# Reading a minibinder's interface with FliT

The target is the flagellar protein FliT from Balneolaceae. Its binding site spans several helices, where hydrophobic side chains lie among charged and polar ones.

Target sequence: MNPLHNIIIQLNDSSQIILNEIDCPEPSIEAIRTKLNQREDLVKKMGIITESNPKESMSEEDRISLKFLFNTFIELNDNIQNKLQNVLDNHKEILGTAVKQRKVEKSYRVLKNPDISYF

Starting binder, with four helices and 70 residues: SNKSIKEILEDFIDDMKSAEKIAKDALDSGVSEKDALKDADKMSGNQKFFAIAIALGFGEEFVEKALSWI

Co-folded model of the target and the binder:
Amino acid sequence: MNPLHNIIIQLNDSSQIILNEIDCPEPSIEAIRTKLNQREDLVKKMGIITESNPKESMSEEDRISLKFLFNTFIELNDNIQNKLQNVLDNHKEILGTAVKQRKVEKSYRVLKNPDISYF
Amino acid sequence: SNKSIKEILEDFIDDMKSAEKIAKDALDSGVSEKDALKDADKMSGNQKFFAIAIALGFGEEFVEKALSWI
């Protein structure tokens, strides 16, 4: 098996763990940071291997298989971006509602709780 | 570092978007596959991933796919 295959499989596993952690009720900052750092290390290894083994040394079957794994990484990254965009969109919606409530409450009273950020 | 989860993920999103734009600009300027990893030591992991794709001849396909999903 081409060594790039093994590394990008690990890269995709790390990305899936990030996706799963975002969905946790209490996401761990350290878990996400660790996996982001692991992704950085894996991509560094991929770069070294690619410089040592140019595309011309790769069979067409290996290229097709590797393309599939690259596609998987792109999809996982898109999924991470979409999940975060949904969180950000909900945060803007929640924030906008809280701002509207604060304006009304400031008009009528003294003590009411402010805007809330959920991360 | 005292960043929140939100801040960490926002930084990730920003880095990914920057990496996609840098890769697109490289392809548009005609970077060769042989030169794609020339300054890899200065690249973030996301930038390097797209540079690897370019070096392997996958660059245009994956950069365009990544940009189309935003």

All structures and binding effects here are computed predictions, and none is a measurement. Each round alters the working design, the best binder so far.

## Round 1: M to F at position 16, W to L at position 69

Binder M16, in helix 1, touches target N77 and Q81; W69, in helix 4, touches target E75 and D78. Is binding preserved, improved or reduced?

Prediction: Greatly reduced. No reliable complex emerges, and neither substitution can be blamed individually.

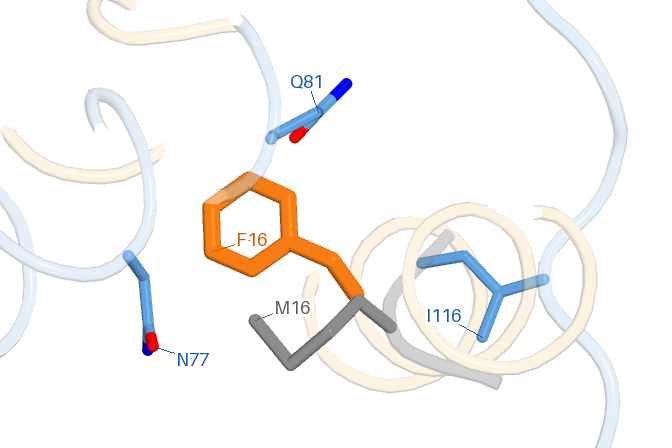
M to F at position 16 near target N77 and Q81, with old side chains gray, new ones orange and target residues blue. In every panel, a dashed line is a polar contact in that particular model; the text counts only contacts that most of the models share.

## Round 2: F to W at position 49

Binder F49, in helix 3, nestles among target L11, M46, F70, F73 and I74. Does tryptophan weaken or strengthen the association?

Prediction: Weakens it sharply, leaving the binder's placement uncertain. The larger ring probably overfills this hydrophobic pocket.

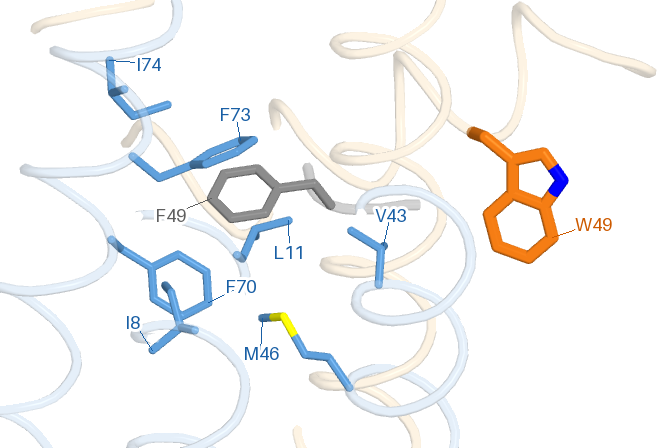
F to W at position 49, overlaid on the earlier pose, with target L11, M46 and F73.

## Round 3: A to E at position 55, E to D at position 61

Binder A55, in helix 3, grazes target T50 and K55; E61, in helix 4, forms a salt bridge with target K67. Which binds more strongly, variant or working design?

Prediction: The working design, by far. The variant has no dependable fit. Crowding at 55 or shorter reach at 61 could contribute.

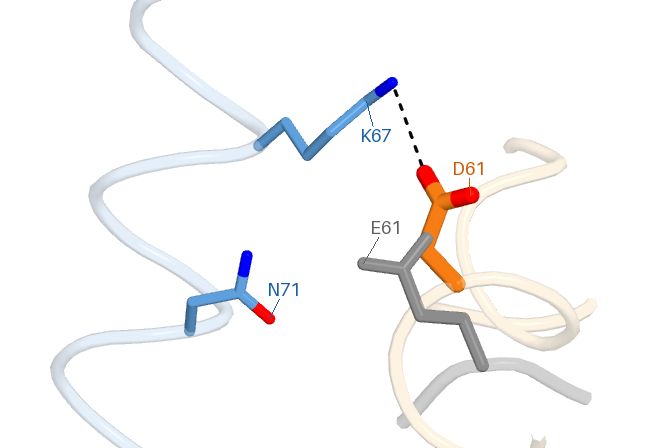
E to D at position 61, with target K67 and N71.

## Round 4: F to S at position 58, E to G at position 61

Binder F58, in helix 4, rests against target R63, L66, K67 and F70, while E61 pairs with K67. What's the likely effect?

Prediction: Likely a large loss, with no convincing complex. Removing aromatic packing, removing the salt bridge or loosening the helix could each matter.

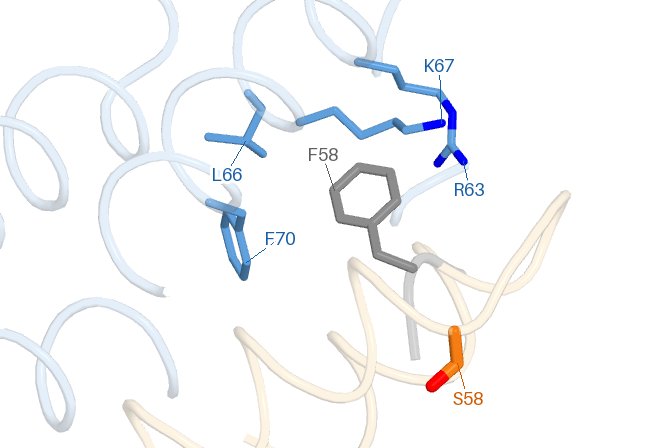
F to S at position 58, overlaid on the earlier pose, with target R63, L66, K67 and F70.

## Round 5: I to D at position 5

Binder I5, early in helix 1, touches target I29. What's the binding outcome?

Prediction: An improvement, and this becomes the working design. D5 still touches I29, while binder I8 gains target R33 and binder L9 gains I29. Aspartate often stabilizes the start of a helix, which may help seat these neighbours.

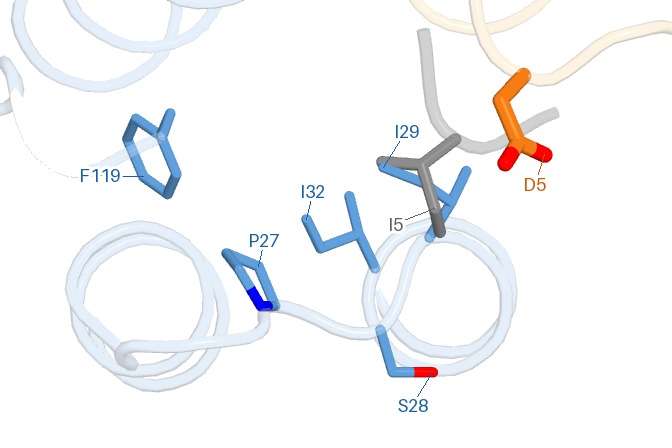
I to D at position 5, with target S28 and I29.

## Round 6: M to T at position 16

Binder M16 lies against target N77 and Q81. Does threonine preserve, improve or reduce binding?

Prediction: Preserves it, and methionine stays. T16 keeps only Q81, suggesting the N77 contact is dispensable.

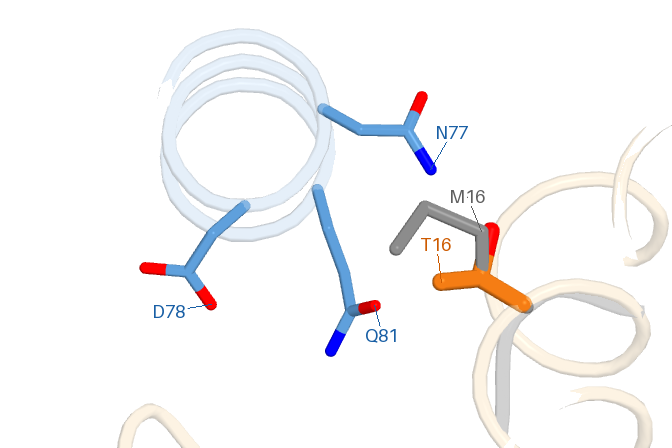
M to T at position 16, with target N77 and Q81.

## Round 7: F to I at position 12

Binder F12, in helix 1, meets target L36, I80 and L84. Does isoleucine weaken or strengthen the association?

Prediction: Strengthens it, and the substitution is kept. I12 meets target R33, L36 and L84. Binder M16 now reaches target I80, and binder N46 hydrogen-bonds to target R39. The smaller side chain may let the helices settle together.

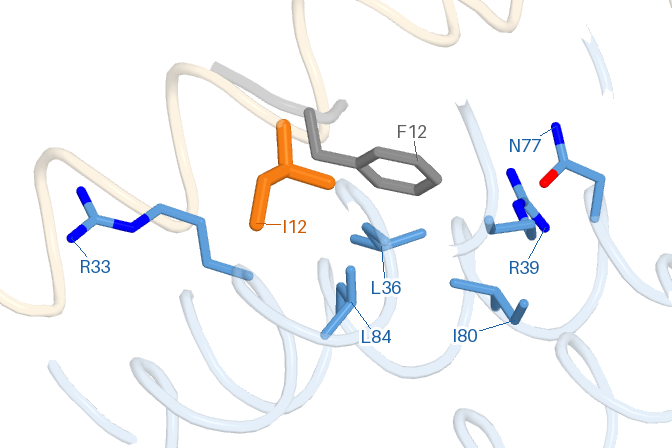
F to I at position 12, with target R33, L36 and L84.

## Round 8: L to K at position 56, K to A at position 65

Binder L56, in helix 3, contacts target T50, K55 and F70, with a backbone hydrogen bond to R63. Binder K65, in helix 4, lies along target N71 and I74 and pairs with E75. Which binds more strongly, variant or working design?

Prediction: The working design. K56 gains target L4 and a salt bridge to E56 but loses K55, F70 and R63; A65 loses the E75 bridge. The new contacts apparently cannot repay the combined losses.

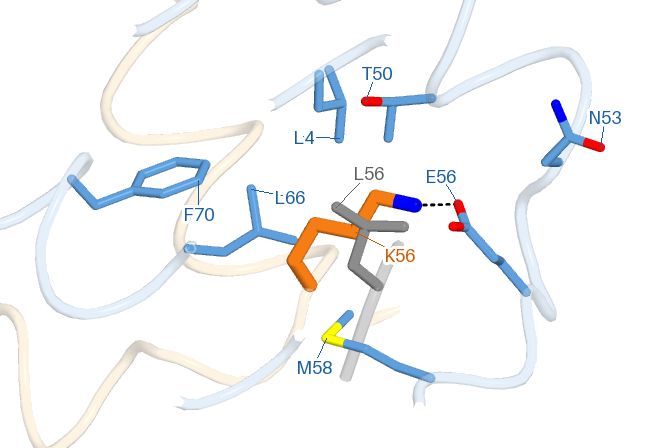
L to K at position 56, with target L4, T50, E56 and F70.

## Round 9: A to I at position 55

Binder A55 only brushes target T50 and K55. What's the likely effect of isoleucine?

Prediction: Likely a large loss, with no trustworthy bound arrangement. Alanine's sparse contacts don't explain this; perhaps a branched side chain lacks room.

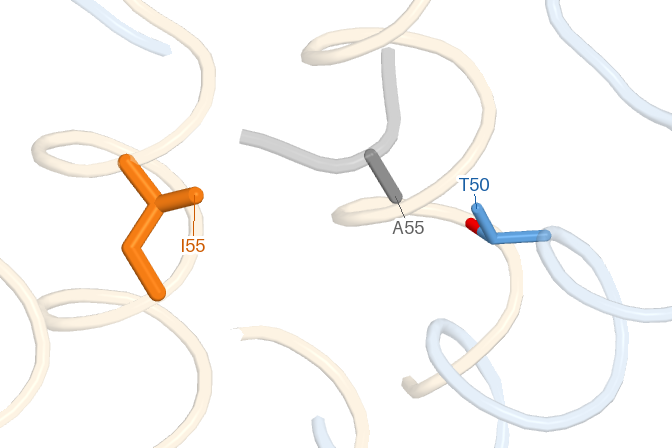
A to I at position 55, overlaid on the earlier pose, with target T50.

## Round 10: I to L at position 13

Binder I13, in helix 1, touches target L84, Q85 and L88. What's the binding outcome?

Prediction: No meaningful shift, so isoleucine stays. L13 adds target Q81, possibly offset by binder I12 losing target L84 and binder N46 losing target R39.

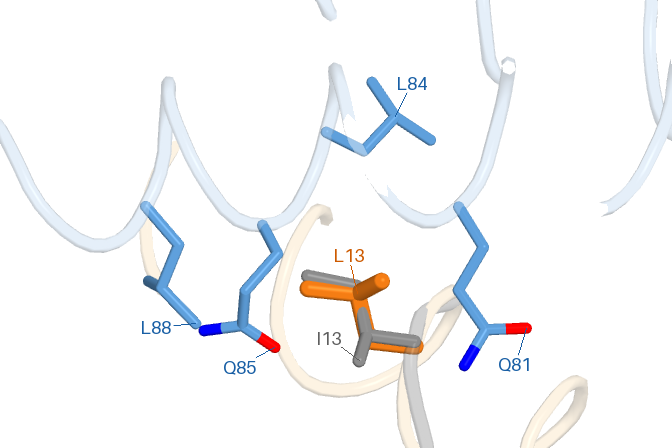
I to L at position 13, with target Q81, L84, Q85 and L88.

## Round 11: K to Q at position 48, K to W at position 65

Binder K48, in helix 3, leans on target V43, and binder K65 pairs with target E75. Is binding preserved, improved or reduced?

Prediction: Preserved, and neither substitution is kept. Q48 still touches V43. W65 rests on target I74 and E75, perhaps compensating for the lost salt bridge.

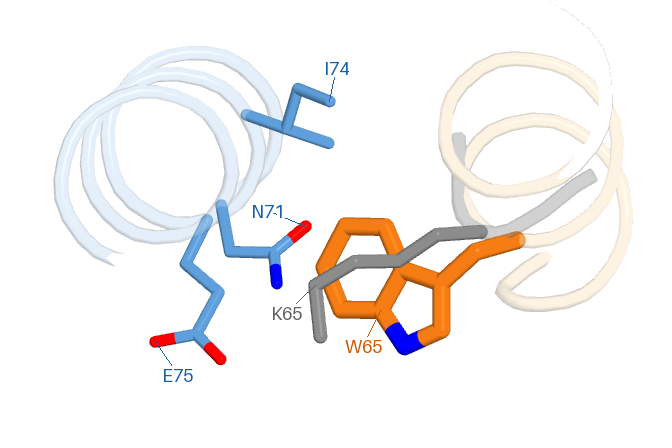
K to W at position 65, with target N71, I74 and E75.

## Round 12: A to Q at position 55, I to V at position 70

Binder A55 skims target T50 and K55; the binder's terminal I70 makes no lasting target contact. Does this pair weaken or strengthen the association?

Prediction: Weakens it. Q55 presses on T50, binder L37 loses target T50 and E51, and V70 remains unengaged. Glutamine may displace L37, though its effect is not isolated.

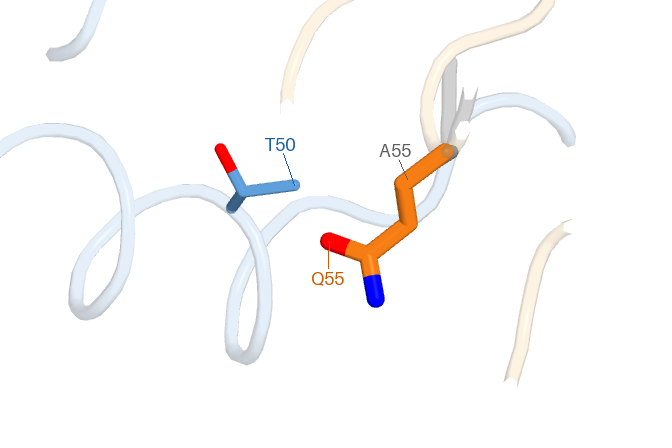
A to Q at position 55, with target T50.

## Round 13: E to K at position 20, W to L at position 69

Binder E20, in helix 1, scarcely reaches target Q81, and W69 now lacks consistent target contact. Which binds more strongly, variant or working design?

Prediction: The variant appears stronger, and both substitutions carry forward. K20 hydrogen-bonds to Q81, while L69 settles against target E75 and D78. Either or both may account for the gain.

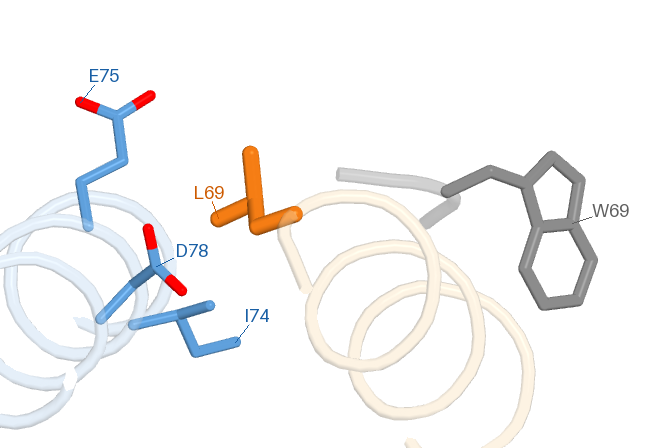
W to L at position 69, with the old binder overlaid on the new pose, near target E75 and D78.

## Round 14: K to R at position 6, E to D at position 10

In helix 1, binder K6 and E10 touch target K92 and L88, respectively. What's the likely effect?

Prediction: Likely no real change, so the working design stands. D10 keeps L88, while R6 makes only glancing contacts, suggesting the K92 contact matters little.

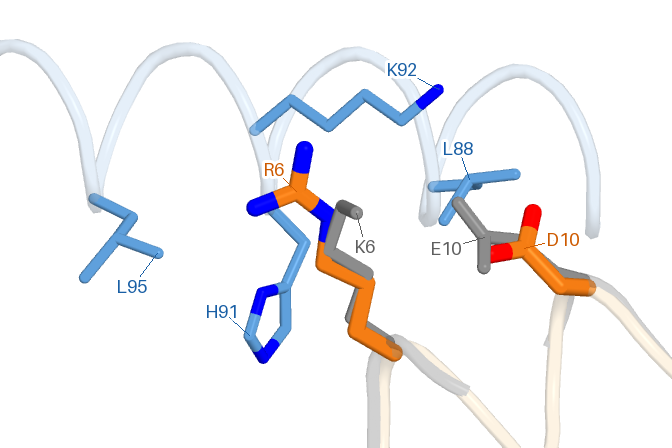
K to R at position 6 and E to D at position 10, with target L88, H91 and K92.

## Round 15: K to V at position 17

Binder K17, in helix 1, touches target Q81 and hydrogen-bonds to Q85. What's the binding outcome?

Prediction: No meaningful shift, and lysine stays. V17 merely grazes Q81. The lost hydrogen bond may be worth little because water can replace it.

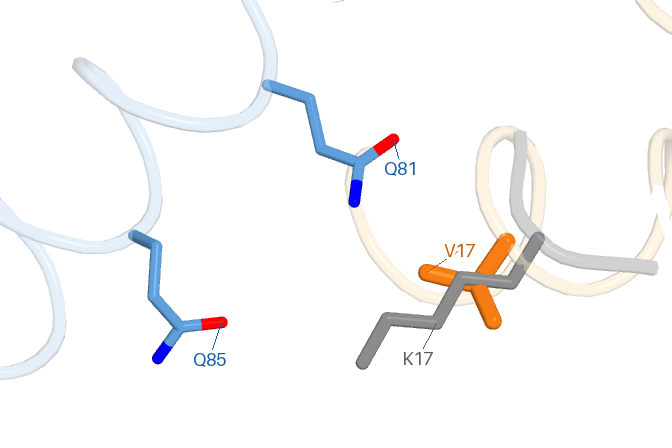
K to V at position 17, with target Q81 and Q85.

## Round 16: M to F at position 16

Binder M16 now contacts target I80 and Q81. Is binding preserved, improved or reduced?

Prediction: Preserved, so methionine remains. F16 adds target L36 and N77, while binder I12 loses target L84, perhaps an even trade. F16 and L69 fare badly together in round 1, so their effect seems to depend on the surrounding sequence.

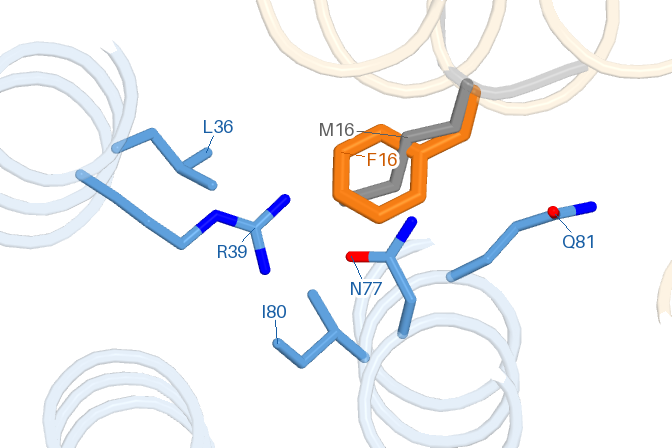
M to F at position 16, with target L36, N77, I80 and Q81.

## What FliT wants from a binder

The best design comes from round 13. It carries D5, I12, K20 and L69, and is predicted to bind far better than the start.

Its sequence: SNKSDKEILEDIIDDMKSAKKIAKDALDSGVSEKDALKDADKMSGNQKFFAIAIALGFGEEFVEKALSLI

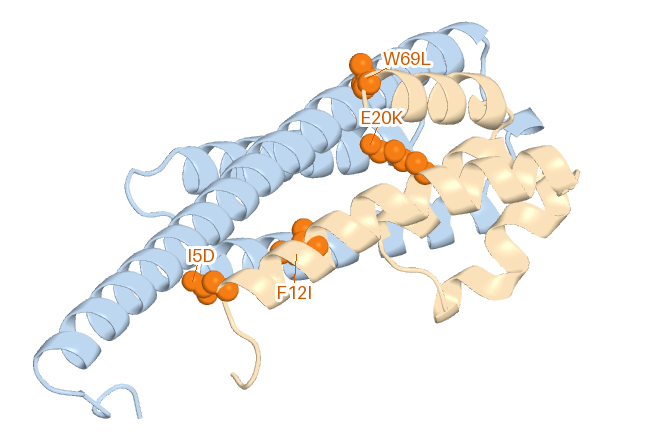
The final complex, with the target pale blue, the binder pale orange and side chains that differ from the start as orange spheres.

The predictions favor a hydrophobic core around target F70, supplied by binder F49, I52, L56, F58 and F62, with binder E61 and K65 pairing with target K67 and E75. They disfavor tryptophan at 49, and every variant that enlarges A55 fares worse. Replacing L56, F58 or E61 also looks risky, though that evidence comes from paired substitutions.

Along binder helix 1, the predictions favor aspartate at 5 and isoleucine over phenylalanine at 12, plus lysine at 20 together with leucine at 69 in helix 4. Binder positions 6, 10, 13, 16, 17, 48 and 65 can tolerate alternatives, but extra contacts alone do not ensure a predicted gain.